A threonine on an exposed strand, with arginines close around it, marks the binding site on the bacterial small ribosomal subunit protein uS9. The site also takes in a neighboring helix and a long, basic C-terminal tail.

The target sequence is: MAQVQYYGTGRRKSSVARVRLVPGEGRIVVNNREISEHIPSAALIEDIKQPLTLTETAGTYDVLVNVHGGGLSGQAGAIRHGIARALLEADPEYRTTLKRAGLLTRDARMKERKKYGLKGARRAPQFSKR

The starting design is a helical minibinder of 89 residues: SEMKYYLEIELNVADMFIALEIGNVSEFRYHARKVKELIEDKEDIEEAEEFVKNGEFSQAKNYILLLYDYYEEMVDEALEKELEERRNQ

Modelled complex:
Amino acid sequence: MAQVQYYGTGRRKSSVARVRLVPGEGRIVVNNREISEHIPSAALIEDIKQPLTLTETAGTYDVLVNVHGGGLSGQAGAIRHGIARALLEADPEYRTTLKRAGLLTRDARMKERKKYGLKGARRAPQFSKR
Amino acid sequence: SEMKYYLEIELNVADMFIALEIGNVSEFRYHARKVKELIEDKEDIEEAEEFVKNGEFSQAKNYILLLYDYYEEMVDEALEKELEERRNQ
Repeated sequence: MAQVQYYGTGRRKSSVARVRLVPGEGRIVVNNREISEHIPSAALIEDIKQPLTLTETAGTYDVLVNVHGGGLSGQAGAIRHGIARALLEADPEYRTTLKRAGLLTRDARMKERKKYGLKGARRAPQFSKR
Repeated sequence: SEMKYYLEIELNVADMFIALEIGNVSEFRYHARKVKELIEDKEDIEEAEEFVKNGEFSQAKNYILLLYDYYEEMVDEALEKELEERRNQ
């Protein structure tokens, strides 16, 4: 029987995190290593765990993360963002709690990032919809 | 659902970026193909593929992050619409 899994991605600066939540005991694995081995900073680890603490799900899921780009601070932010968004896939009712804590906030410089992303491009994306 | 549709795209676009970060062009192409199967305006992905074909990996990654930002927003907007519809019933 397939196990329940919830997915999210997160971004901070040039860091991108791909997050998967599976039923478990609260382990957090980043790039196939325990989180403390990948991010040896108690402060950053606590920041990463905020979404789980606030939704009281820290012992409910194991968190499996593939993260790349940027430095450790950016990666920690990307992981935190990805966990919050994966929790929304698991239960959208967490949104009020996560939004109130600022854990769903995106970078305010989105218009400037559009300018950088289009540099050198032959055409702008048309952004298809369903 | 609309949210799940955009989430599938977002996940593959994130994987396109990650593939280039680790230097795996085959994995990049796999995820690019997955996105093209889901969207109508395949040129949005083909531009990133052209950068990669030309060896312009930094430009490809910057362009992919633009796509990522858009689809991330679409997931969030679709979720907002679903929650608002539930409140109005």

All complexes described here are models, and the binding outcomes are predicted from them rather than measured. Each step makes one or two substitutions in the working design, the best binder so far, and is compared with it.

Step 1 substitutes E to N at position 10, in helix 1, and is predicted to bind far worse. E10 hydrogen bonds to the strand threonine, target T9, and forms a salt bridge with target R85. The variant has no reliable pose. A shorter, neutral side chain gives up the charge pair, which may matter in this sequence context.

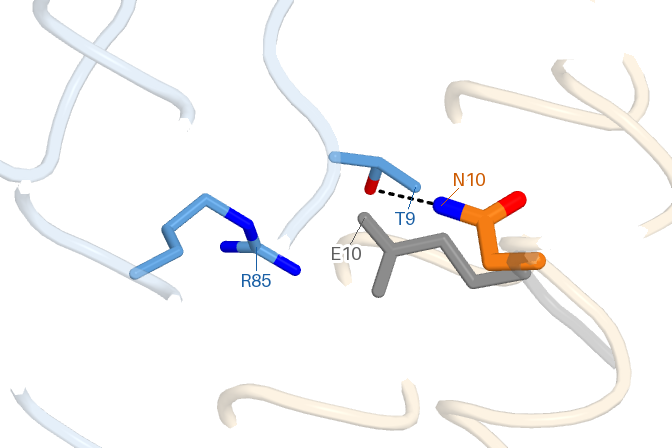
E to N at position 10, with the old side chain in gray, the new one in orange and target T9 and R85 in blue. Here and below, any dashes link polar atoms that lie close in one sampled model; a bond that most other predictions lack is treated as absent in the text.

Step 2 combines D to Y at position 15 with E to W at position 43, and the predicted effect is strongly negative. D15 in helix 1 pairs with target R18, and E43 in helix 3 rests against target R123. Both acids become bulky aromatics beside arginines, but the complex is too uncertain to assign blame to either.

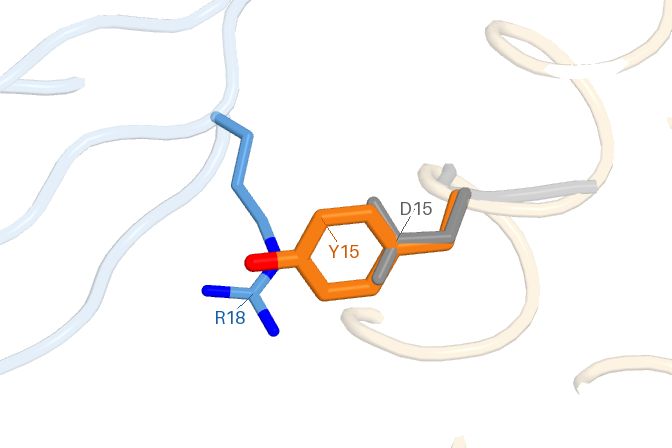
D to Y at position 15, overlaid on the earlier pose beside target R18.

In step 3, Y to T at position 71 is expected to hurt badly. Y71, in helix 4, only grazes target F127 and S128, and the variant cannot be placed reliably. Such light contacts do not explain so large a loss.

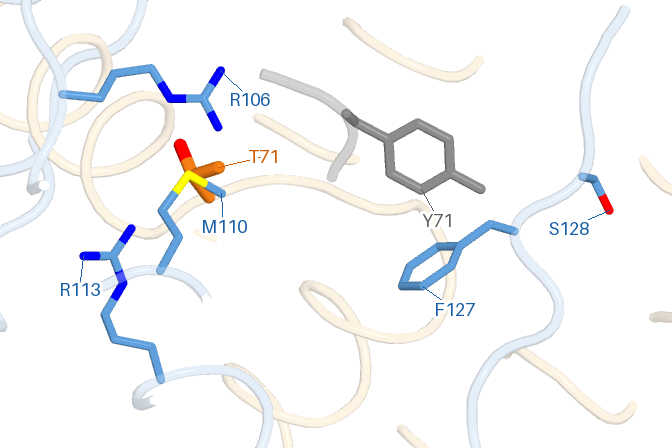
Y to T at position 71, overlaid on the earlier pose near target R106, F127 and S128.

Step 4, E to R at position 10, is predicted to impair binding severely. The acid that reaches target T9 and R85 becomes a long cation. No dependable pose results, though repulsion from target R85 is a plausible cause.

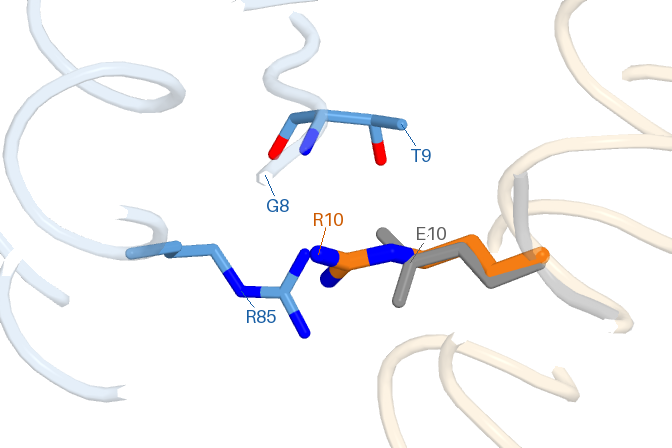
E to R at position 10, overlaid on the earlier pose with target G8, T9 and R85.

Step 5 makes the substitution I to R at position 18, which is predicted to diminish binding sharply. I18, in helix 1, lies against target H68. The variant's placement is unresolved, but a positive charge probably suits this basic sheet less well than a compact hydrophobic group does.

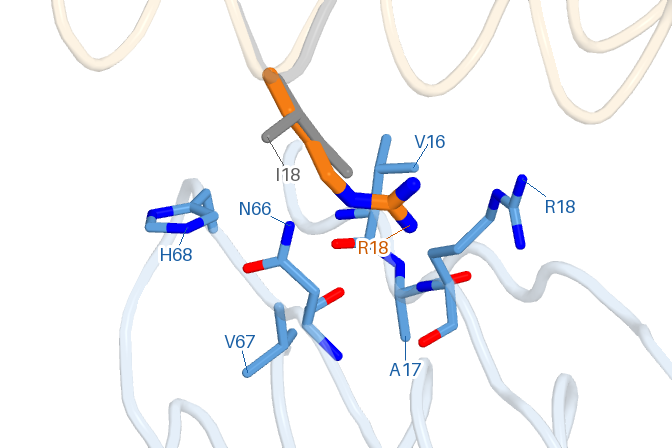
I to R at binder position 18, overlaid on the earlier pose near target V16, R18, N66 and H68.

For step 6, F to P at position 17, the predicted effect is again strongly negative. F17 covers target V16, and no convincing complex forms with proline. The substitution removes both the ring and a backbone hydrogen bond donor, so it may also distort helix 1.

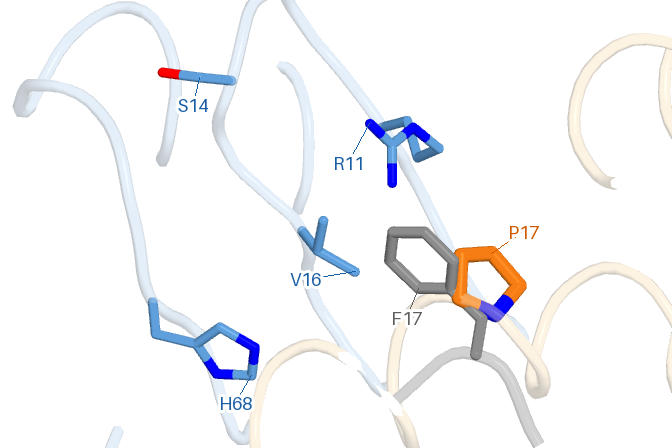
F to P at position 17, with target R11, S14, V16 and H68.

Step 7, Y to E at position 5 in helix 1, is predicted to improve binding. Y5 leans on target R130, whereas E5 holds no steady contact in this model. Elsewhere, binder D69 gains a salt bridge with target R106 and loses contact with target M110 and R113, while binder E72 loses a backbone hydrogen bond to target R85. These exchanges offer no clear explanation, although added negative charge may suit the basic tail. E5 enters the working design.

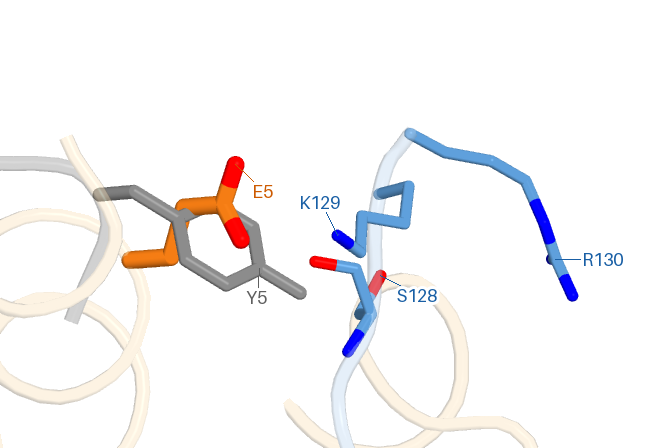
Y to E at position 5, with target S128, K129 and R130.

In step 8, E to R at position 43 is expected to help. In the working design, E43 forms a salt bridge with target R123. R43 instead lies along target Q126 and hydrogen bonds to it, which may outweigh having a like charge close to target R123. The working design now carries E5 and R43.

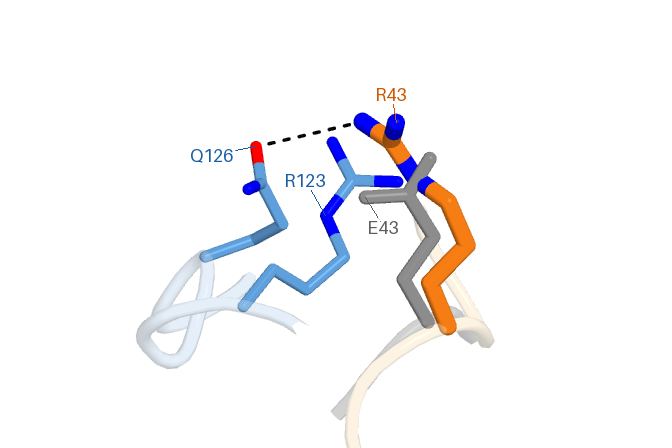
E to R at position 43 beside target R123 and Q126, with the old binder overlaid on the new pose.

Step 9 pairs F to V at position 17 with Y to W at position 68 and is predicted to bind much worse. F17 contacts target V16, while Y68 in helix 4 sits against target T9 and R11 and hydrogen bonds to the threonine. The variant has no trustworthy pose. Valine offers less surface, and tryptophan is bulkier and lacks the hydroxyl, so either could spoil the fit.

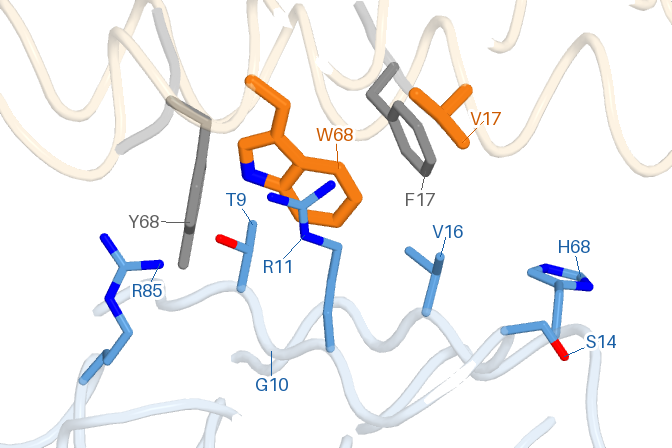
F to V at position 17 and Y to W at position 68, with target T9, R11 and V16.

Step 10, D to R at position 69 in helix 4, is predicted to diminish binding greatly. D69 forms a salt bridge with target R11 and touches target M110. R69 lies against target R11 and R113, and the pose shifts. Replacing attraction with repulsion is the likely cost, and a new salt bridge from binder E73 to target R106 does not make up for it.

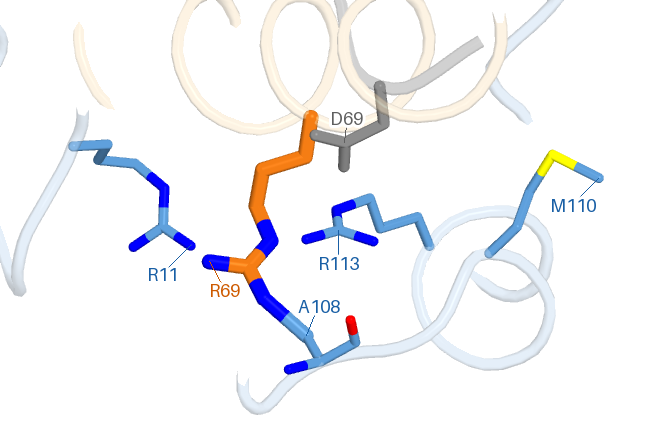
D to R at position 69, with target R11, M110 and R113.

Step 11 joins Q to H at position 59 with L to Q at position 65, both in helix 4, and is expected to hurt considerably. Q59 merely brushes target K119, whereas L65 presses against target R11 and makes a backbone hydrogen bond to it. Loss of the leucine seems the likelier cause, but the substitutions are not tested separately and the new pose is uncertain.

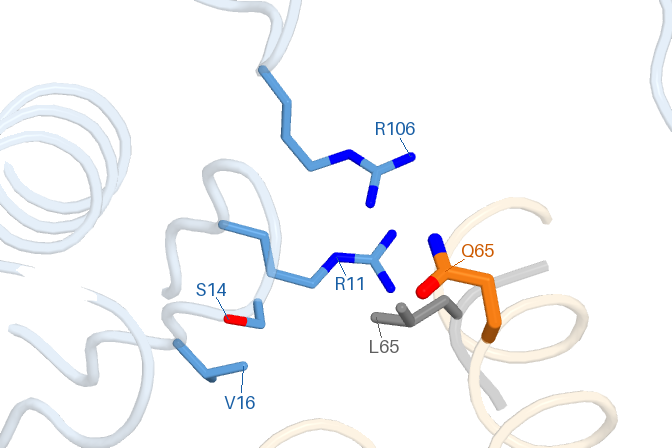
L to Q at position 65, with target R11, S14, V16 and R106.

With L to R at position 67, step 12 is predicted to bind far worse. L67, in helix 4, makes hydrophobic contact with target F127. R67 only skims target L118, R122 and A124, and binder E72 loses its packing against target R106. The tail appears to need a nonpolar partner here.

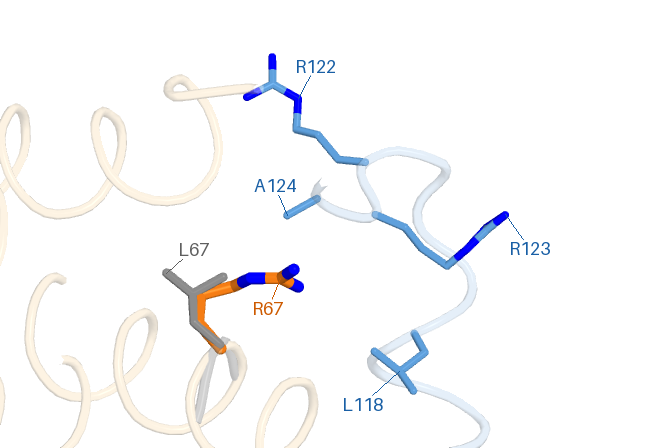
L to R at position 67 near target L118, R122 and A124, with the old binder overlaid on the new pose.

The predicted effect of step 13, Y to E at position 63, is negative. This helix 4 ring rests on target A121 and P125, whereas E63 finds no lasting partner. Packing of binder E80 against target R95 and of binder L83 against target P92 is also lost. Even near a basic tail, an acid seems a poor replacement for a ring that meets nonpolar residues.

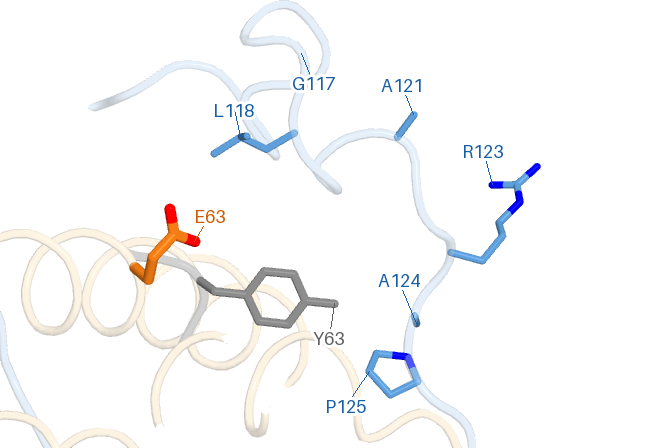
Y to E at position 63, with target L118, A121 and P125.

Step 14, L to A at position 11 in helix 1, is predicted to impair binding greatly. L11 spans target Y7, T9 and R18, while alanine hardly reaches the latter two. Binder L83 also loses contact with target P92. A methyl group is probably too small to cover this patch of the sheet.

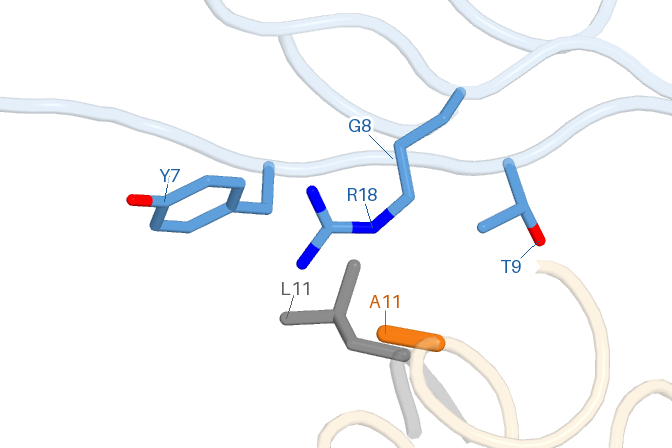
L to A at position 11, with target Y7, G8, T9 and R18.

Step 15 combines Y to E at position 63 with Y to H at position 71, and the predicted effect is strongly negative. In the working design, Y63 contacts target A121 and P125, and Y71 hydrogen bonds to the backbone of target S128. The variant cannot be positioned with confidence. The loss exceeds that of step 13, suggesting that histidine adds a cost, perhaps through its shorter reach.

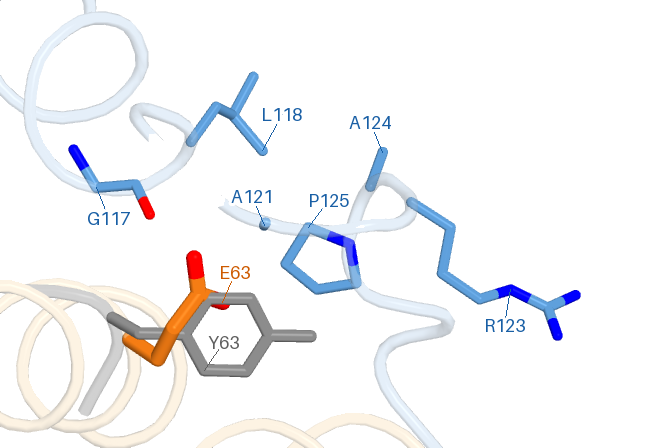
Y to E at position 63, overlaid on the earlier pose near target L118, A121 and P125.

In step 16, E to D at position 10 and R to Q at position 43 are together expected to hurt severely. D10 keeps the hydrogen bond to target T9 and the salt bridge with target R85. Q43 hydrogen bonds to target R123 in place of target Q126, and the pose shifts. Either the shorter acid or the changed tail contact may be responsible, but the contacts do not settle it.

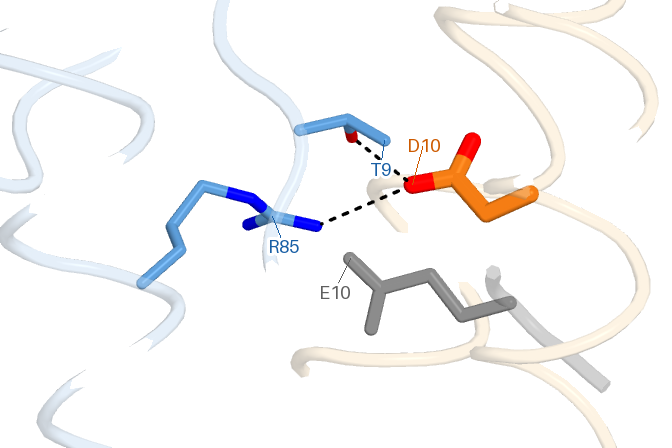
E to D at position 10, with target T9 and R85.

Step 17 introduces D to W at position 44 and D to W at position 69, and is predicted to bind much worse. D44, in helix 3, hydrogen bonds to the backbone of target Q126 and F127, and D69 pairs with target R11. No reliable complex emerges. A large indole is unlikely to fill either carboxylate's role, though the separate costs are unknown.

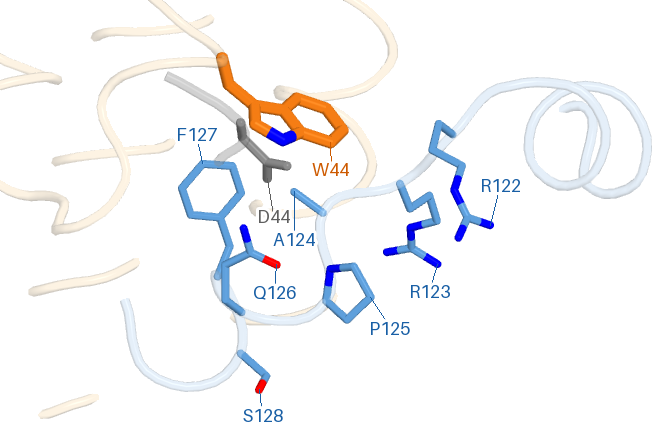
D to W at position 44, with target P125, Q126 and F127.

Step 18, L to F at position 11 with I to Q at position 18, is predicted to diminish binding steeply. L11 fits against target Y7, T9 and R18, and binder I18 against target V16 and H68. The variant's pose is uncertain. Crowding by the ring, added polarity from the amide, or both could unseat helix 1.

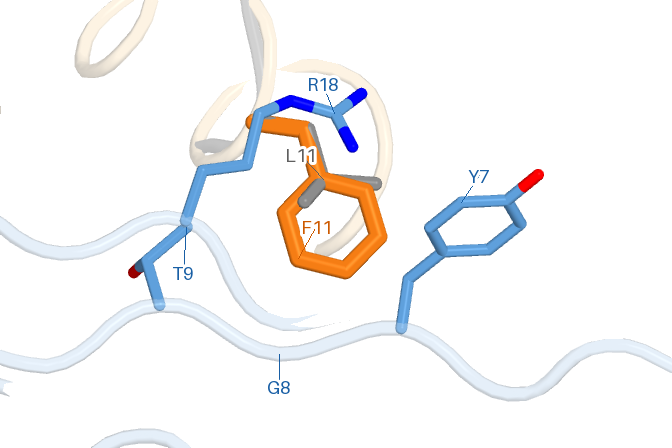
L to F at position 11, overlaid on the earlier pose with target Y7, T9 and R18.

Step 19 combines E to Y at position 5 with E to N at position 10 and is predicted to boost binding. E5, which by now forms a salt bridge with target R130, gives way to a tyrosine lying against target F127. N10 keeps the hydrogen bond to target T9 without the salt bridge to target R85. Binder E2 and D44 gain contacts with target F127 and G120, respectively, and binder A14 loses contact with target T9. Better packing along the tail may offset the lost charge pairs, although neither substitution can be credited alone. Both are kept.

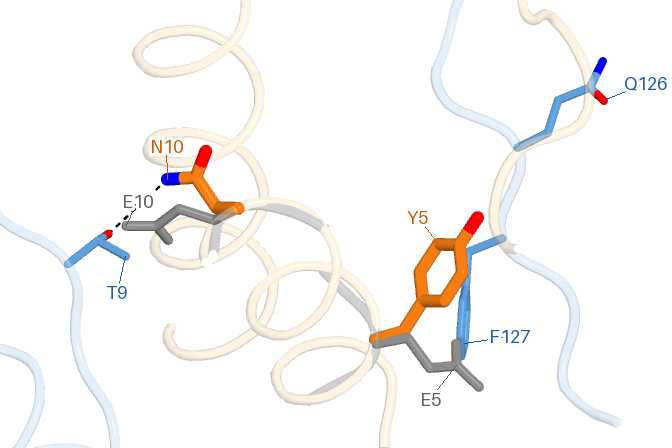
E to Y at position 5 and E to N at position 10 near target T9, Q126 and F127, with the old binder overlaid on the new pose.

The design from step 19 is the best overall and is predicted to bind far better than the start: SEMKYYLEINLNVADMFIALEIGNVSEFRYHARKVKELIEDKRDIEEAEEFVKNGEFSQAKNYILLLYDYYEEMVDEALEKELEERRNQ

It differs from the start only by N10 and R43. It differs from the step 1 variant only by R43, so the predicted tolerance for N10 appears to depend on position 43. The complex is modeled with confidence and shows a rearranged tail interface: target L118 lies among binder Y63, L66, L67 and Y70, and target F127 meets binder E2, Y5 and Y6.

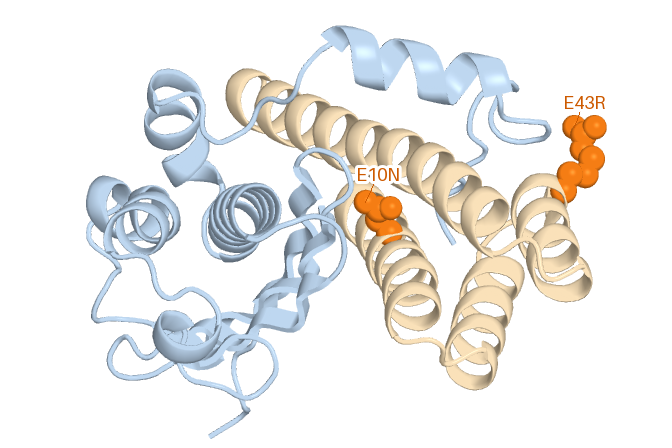
The whole final complex, with the target in pale blue, the binder in pale orange and side chains that differ from the start as orange spheres.

Against the target's sheet, the predictions favor hydrophobic side chains of matching size: binder L11 over target Y7, T9 and R18, F17 on target V16, I18 on target H68, and L65 and Y68 beside target R11. The evidence for positions 65 and 68 comes only from paired substitutions. Binder position 10 suits a hydrogen bond partner for target T9, either glutamate or, alongside Y5 and R43, asparagine. Acids are favored opposite particular arginines, most clearly binder D69 at target R11, with D15, E72, D76 and E80 pairing with target R18, R106, R85 and R95, respectively.

Along the target's tail, the predictions favor binder tyrosines at positions 63 and 71, leucine at 67, a small backbone-binding acid at 44 and arginine at 43. They disfavor arginine at binder positions 10, 18, 67 and 69, proline at 17, a much smaller side chain at 11 and an acid at 63. Variants that put large aromatics in place of interface acids are also predicted to bind far worse. Although the target is rich in positive charge, the predictions favor matching each side chain to its immediate partners over simply making the binder more acidic.